Student: The target is an IrrE N-terminal-like domain-containing protein from Corynebacterium, possibly just one domain of it, and the binder is a nanobody.

Target sequence: MIDALIDVAEARGYQVRWHLGGPKAAWLPHQRAVTLRHGMSDADTLCALAHELGHAHYGDPPGCDPACEQRADRFAARLLISPVEYAAAERAYGPHAAHIAHELGVTVHLVHVWRTMTHIQITA

Starting nanobody: QLQLVESGGGLVQAGGSMRLSCAASGSLTSNNAGWHRQAPGKQRELVAAILGEIIFYDDSVKGRFTISRDNTKNTVYLQMNSLKVEDTAVYYCARYKLGRNSKSYWGQGTQVTVSS

The two are predicted to dock like this:
Amino acid sequence: MIDALIDVAEARGYQVRWHLGGPKAAWLPHQRAVTLRHGMSDADTLCALAHELGHAHYGDPPGCDPACEQRADRFAARLLISPVEYAAAERAYGPHAAHIAHELGVTVHLVHVWRTMTHIQITA
Amino acid sequence: QLQLVESGGGLVQAGGSMRLSCAASGSLTSNNAGWHRQAPGKQRELVAAILGEIIFYDDSVKGRFTISRDNTKNTVYLQMNSLKVEDTAVYYCARYKLGRNSKSYWGQGTQVTVSS
């Protein structure tokens, strides 16, 4: 399900490691590794991996601040959500974030992050 | 049926330039593409990628290589400048479908040989 993103990460020389329990994911800069918690949904796993690759991209230290976390979220949104695919999902399934997230195979949180970057009006 | 057709490889002197092209035929219009290379006796490595809105380069090619995309031609390019002998490899075009039903698609490869 996330095989293509793992393939890209490993081809860049990053290790992807799995663990039971603990945090959803982590970026380990000294080991050039991303860790992922076992047993998450495919969407949670994909988005967690993309978020940690954001930390790798920017060279963030362990335990970075909220602005650093937001930057990683925006990185993941740009990585996983394209304007063309988003528009197609919205046309097919309507404007509700949960429906779009399901079609794109990402989390609802990431859809909201992407919308803040594109000024898409959210109707409650 | 997606087919990836690489072109533009060949022999070039060190310090020279070359542009690789990768045209996709079929119905896939993925925004996610990359170039990998494999030198003799080495593992295949990522050279450059466009993933969504994000562009990546391997440190060994940063500043010398440029990946670009022409969506009207469904074609991805790798412009290679200031070529070095260590850039000699078979270069493979890739397209990536991320998210639901993720899959990687590969071209057949094109040889790039940089002579000193």

What is the site like?

Tutor: It is mostly helical, drawing on the target's N-terminal stretch from M1 to G13, a segment from F75 to E85, and H102 to G105. The structures and outcomes we discuss all come from computational prediction of the interface, not from measurement.

Student: Let's number each chain sequentially and call the best design so far the parent. What does G99Y/R100Y do in the nanobody's CDR3 loop?

Tutor: This mutant is predicted to bind worse. Two aromatic rings replace a flexible glycine and a charged arginine, but neither parent nor mutant has a reliable placement on the target, so contacts cannot say why.

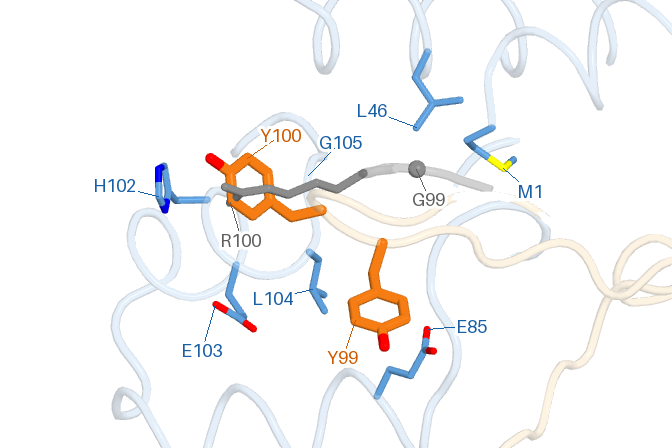
G99Y/R100Y near target H102, E103 and L104, with old side chains in gray, new ones in orange and target residues in blue. Only one of the repeated predictions is pictured each time, with dashes for its possible hydrogen bonds; the description keeps to bonds found in a majority of the models.

Student: What about I54R/F56V/L98Y?

Tutor: Computed binding goes down. CDR2 loses hydrophobic bulk and gains a charge, while CDR3 gains a ring. The pose remains too uncertain to interpret.

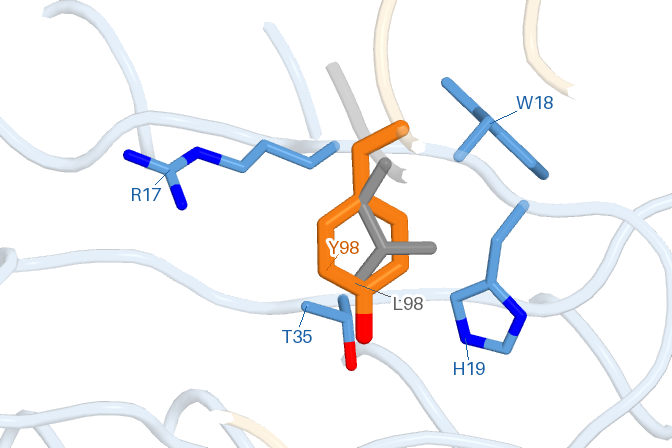
L98Y near target R17, W18 and H19, with the parent laid onto the mutant's pose.

Student: And I54E/F56V/R100A?

Tutor: It is also predicted to bind more weakly. Binder position 54 turns acidic this time, and two large side chains shrink, again without a dependable pose.

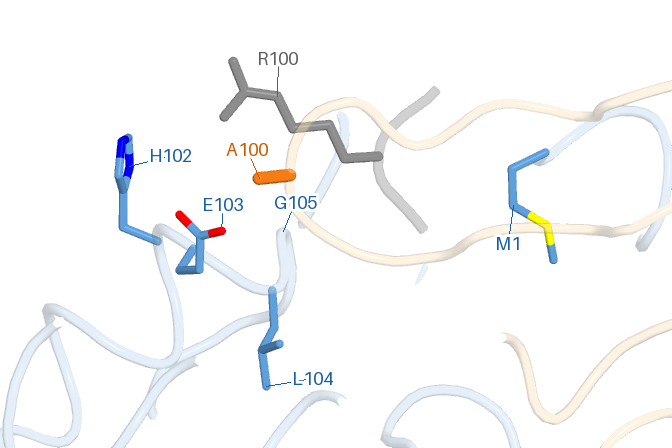
R100A beside target H102, E103 and L104.

Student: How does Y96M fare on its own?

Tutor: The modelled interface deteriorates. A flexible methionine replaces a CDR3 ring, with no trustworthy contacts to compare.

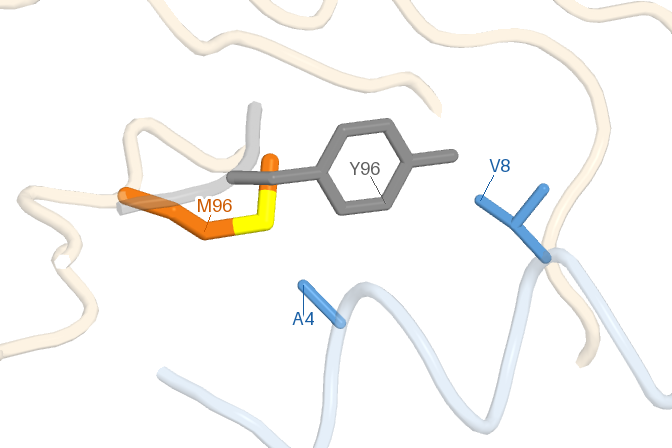
Y96M beside target A4 and V8.

Student: What happens with Y96V/S102W?

Tutor: Predicted binding is worse. CDR3 loses an aromatic side chain at one position and gains one at another, and the placement stays unresolved.

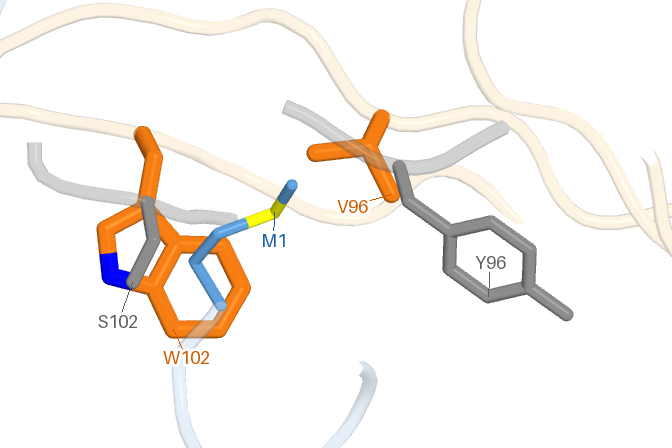
Y96V/S102W near target M1, with the parent laid onto the mutant's pose.

Student: And Y96V alone?

Tutor: Computed binding drops here too. Since methionine and valine both fall short, binder position 96 may prefer tyrosine's broad ring, though no reliable pose backs that inference.

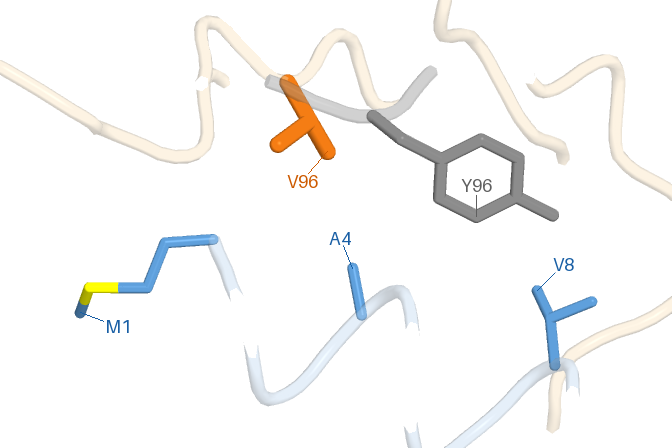
Y96V beside target M1, A4 and V8.

Student: What does L51F do in CDR2?

Tutor: It is predicted to bind far more tightly, and becomes the parent. The nanobody now takes a well-defined pose, with its F51 against target A4, L5 and L79. Phenylalanine is larger and flatter than leucine, and plausibly fills this hydrophobic patch between helices more completely.

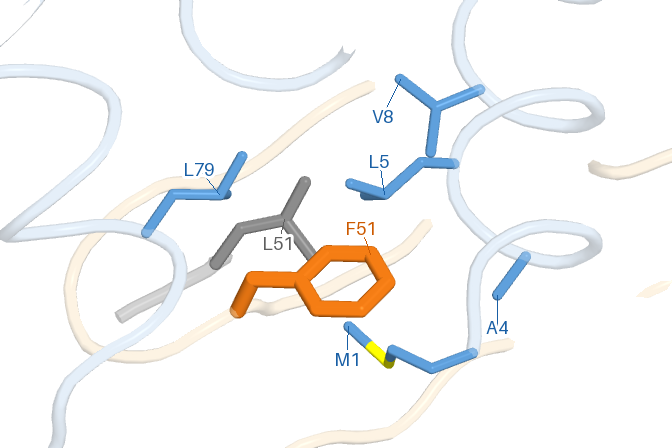
L51F among target M1, A4, L5, V8 and L79.

Student: How does F51N/F56L/Y57F compare with that?

Tutor: Computed binding falls sharply. In the parent, binder F51 covers that patch, F56 rests on target V8, F75 and L79, and binder Y57 grazes target A11 and R12. The mutant has no clear pose. Losing the rings at 51 and 56 is the likely cause, but the edits are not separated.

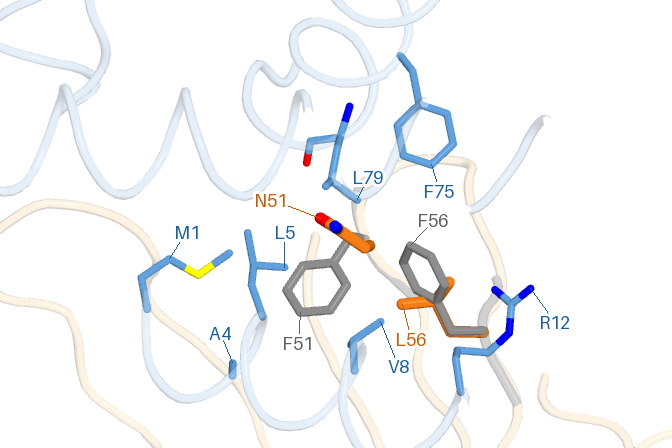
F51N/F56L near target L5, V8, F75 and L79, with the mutant laid onto the parent's pose.

Student: What about G52N/E53L, also in CDR2?

Tutor: The modelled interface improves, and both edits carry forward. Binder G52 only brushes target R78, whereas N52 hydrogen-bonds to the backbone of target L79 and lies against S82. Binder E53 has faint contact with target R78 and I122, while L53 has nothing steady. That suggests the asparagine's amide supplies the gain, although the edits come together.

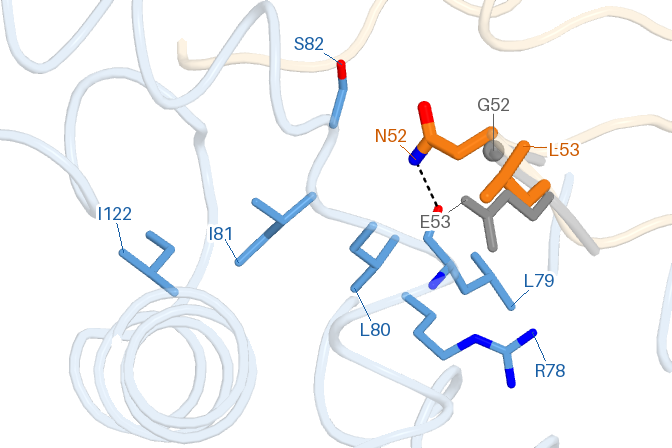
G52N/E53L beside target R78, L79, S82 and I122.

Student: Does K97Q change anything?

Tutor: Predicted binding is about the same, so the parent stays. Neither side chain at this CDR3 position holds a steady contact. A hydrogen bond appears between the backbone of binder S30 and target E85, without evident benefit.

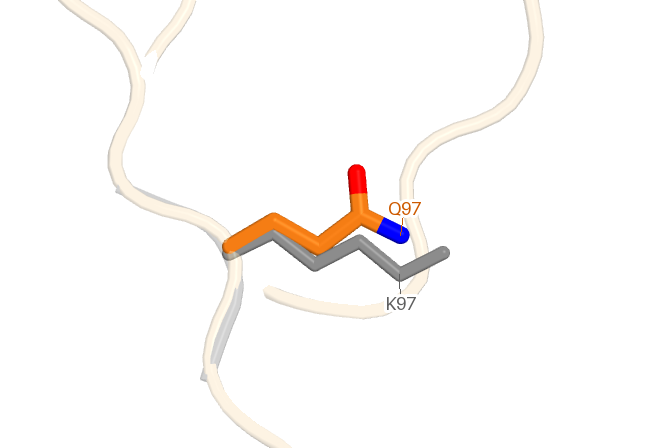
K97Q, with no target residue close enough to draw.

Student: And F51E/I54M/Y96W?

Tutor: This mutant is predicted to bind far worse, and its placement becomes uncertain. The parent's F51 nestles among target M1, A4, L5, V8 and L79. Its I54 meets target F75, R78 and L79, and its Y96 meets target A4. Burying glutamate in that hydrophobic patch is probably costly, though the other edits may contribute.

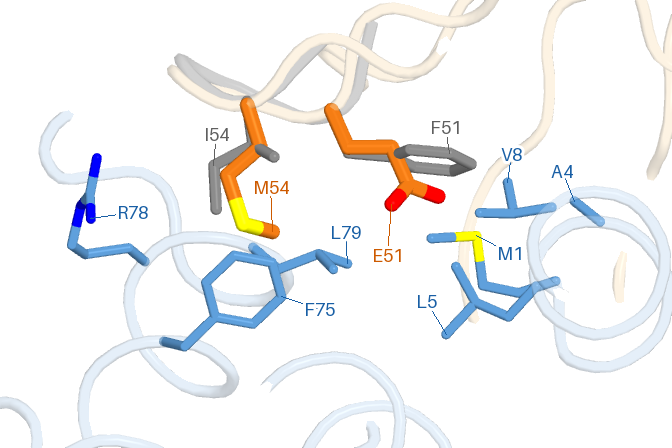
F51E/I54M near target L5, V8, F75 and L79, with the mutant laid onto the parent's pose.

Student: What comes of L53E/L98T/S104T?

Tutor: Computed binding goes up, making this the parent. Binder position 53 regains its starting glutamate, which now forms a salt bridge with target R78 where leucine holds no contact. In CDR3, L98 lies against target M1 and L80; T98 keeps the M1 contact and hydrogen-bonds to target E85. Binder S104 skims target M1, while T104 has no lasting contact. The new polar pairings could explain the gain, but neither is isolated.

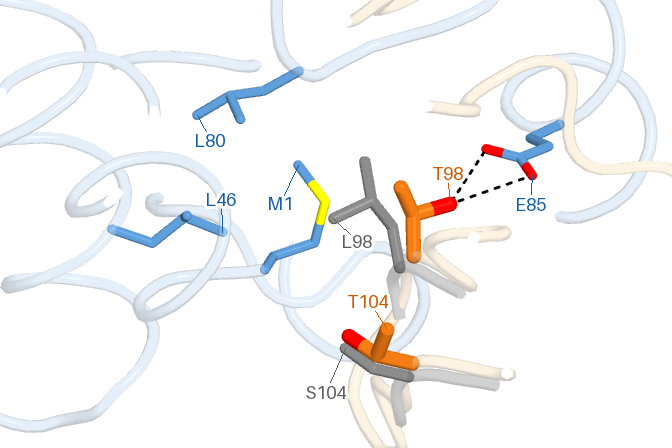
L98T/S104T near target M1, L80 and E85.

Student: How about A49F/E53Q/F56M in CDR2?

Tutor: The modelled interface deteriorates. Unlike alanine, binder F49 reaches target V8 and L79. But binder Q53 touches target R78 without the salt bridge, and binder M56 keeps target V8 while losing F75 and L79. Binder F51 also loses target A4 and L5. These losses seem to outweigh the gains, which include a hydrogen bond from binder H36 to target D7.

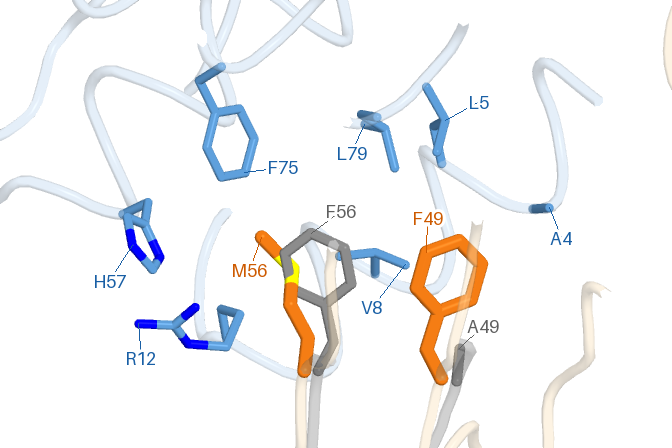
A49F/F56M among target A4, L5, V8, F75 and L79.

Student: What does I54L do?

Tutor: Computed binding is essentially unchanged, and the parent keeps isoleucine. Both isomers sit against target F75, R78 and L79, so this position appears to accept either hydrophobic shape.

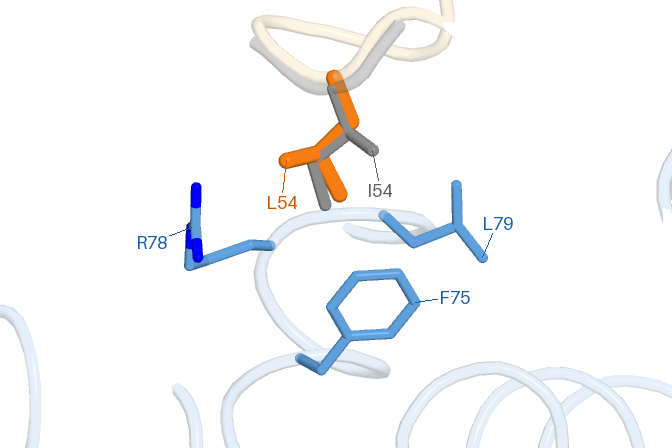
I54L beside target F75, R78 and L79.

Student: And R100Y by itself?

Tutor: It is predicted to bind about as well, and is not carried forward. Binder R100 leans on target H102 and makes both a salt bridge and a backbone hydrogen bond with target E103. Tyrosine loses those bonds but lies against both residues, so its packing may compensate.

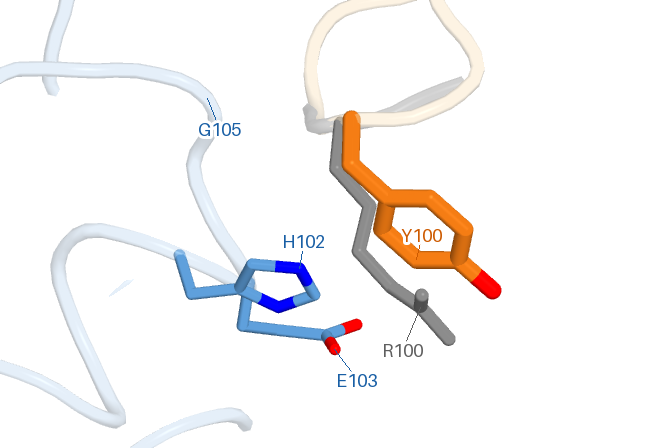
R100Y beside target H102, E103 and G105.

Student: What happens with N52F/D58Y?

Tutor: The mutant is predicted to bind more weakly. In this parent, N52 hydrogen-bonds to the backbone of target R78, L79 and I81. Phenylalanine cannot, and merely grazes R78. Binder position 58 touches target A11 either way, but backbone hydrogen bonds from binder D59 to target A11 and binder G99 to target L104 disappear. The lost bonds probably matter, though either edit could be responsible.

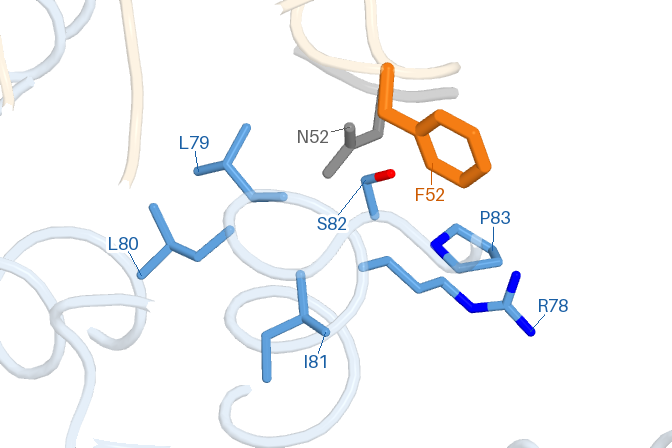
N52F beside target R78, L79, I81 and S82.

Student: What about K97V/T98H/S102I in CDR3?

Tutor: Computed binding declines. Binder position 97 stays marginal. Binder H98 reaches target L46 and L80, bonding to the latter's backbone, but gives up threonine's hydrogen bond to target E85. Binder I102 trades serine's bond to the target M1 backbone for packing against M1, I2 and D42. Binder G99 also loses its bond to target L104, so the added bulk may displace the loop.

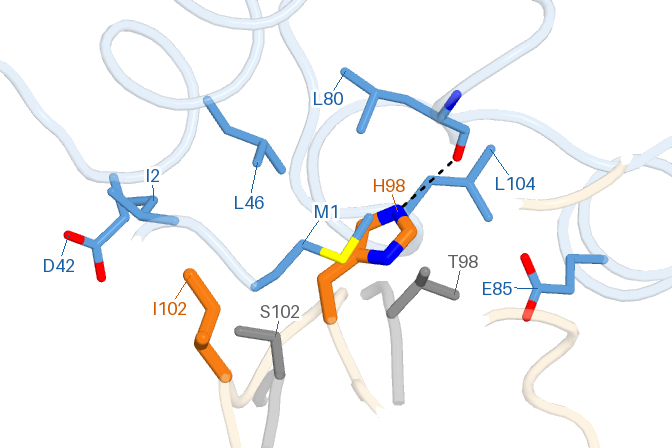
T98H/S102I near target M1, I2, D42, L80 and E85.

Student: And N32M/N52F/F56E?

Tutor: Predicted binding is much worse, with no dependable pose. The parent's N32, in CDR1, hardly reaches target M1. The likelier causes are removing binder N52's hydrogen bonds and placing a charge where binder F56 meets target V8, F75 and L79, but their shares are unknown.

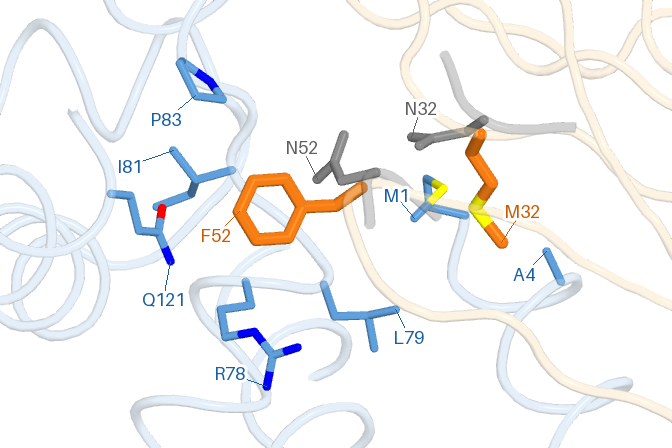
N32M/N52F near target M1, R78, L79 and I81, with the mutant laid onto the parent's pose.

Student: How does A49Y fare?

Tutor: The modelled interface deteriorates greatly. Binder A49 has no steady contact, while tyrosine meets target A4, D7 and V8 and hydrogen-bonds to D7. However, binder framework residues H36 and L46 lose their packing against target D7, and binder F51 loses target V8, which binder L46 now touches. The ring probably crowds its neighbours, as phenylalanine here may also do.

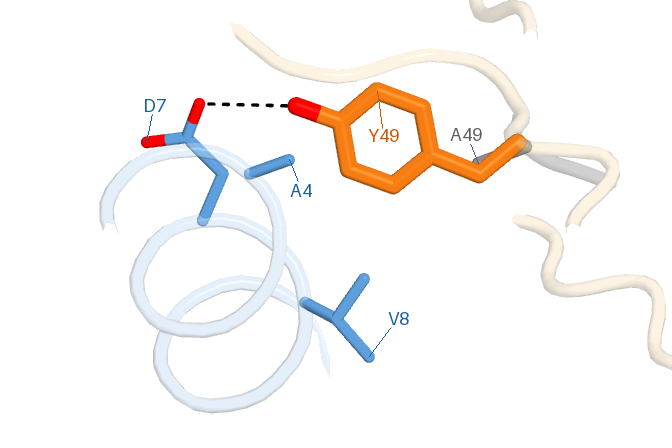
A49Y beside target A4, D7 and V8.

Student: Which design comes out best overall?

Tutor: The one carrying L51F/G52N/L98T/S104T relative to the start. It is predicted to bind far better than the starting nanobody, with a confidently modelled interface.

Its sequence: QLQLVESGGGLVQAGGSMRLSCAASGSLTSNNAGWHRQAPGKQRELVAAIFNEIIFYDDSVKGRFTISRDNTKNTVYLQMNSLKVEDTAVYYCARYKTGRNSKTYWGQGTQVTVSS

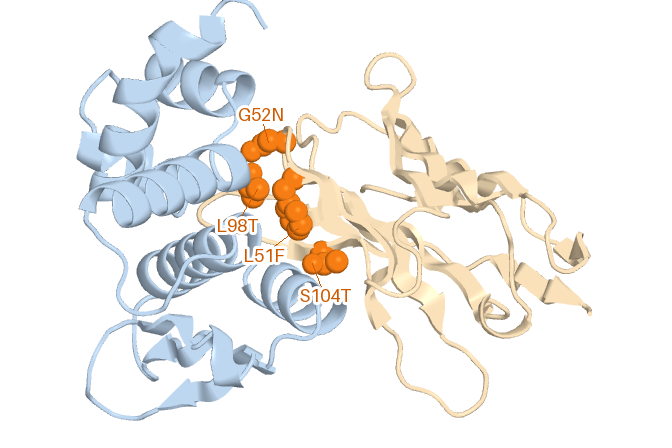
The whole complex, with the target pale blue, the binder pale orange and side chains that differ from the start as orange spheres.

Student: So what does this target want from a binder?

Tutor: The predictions favor a hydrophobic CDR2 core over target A4, L5, V8, F75 and L79. Phenylalanine at binder position 51 has the clearest support, alongside isoleucine or leucine at 54 and probably phenylalanine at 56. Nearby in CDR3, tyrosine is favored at 96.

Around that core, they favor polar partners, though the evidence comes from combined edits: binder N52 for the target backbone around L79, binder E53 for target R78, binder T98 for target E85, and binder S102 for the backbone of target M1. The binder tolerates glutamine at 97 and tyrosine at 100.

They argue against polar or charged replacements at binder positions 51 and 56, phenylalanine at 52, and a large ring at 49, where new contacts appear to come at the expense of those its neighbours already make.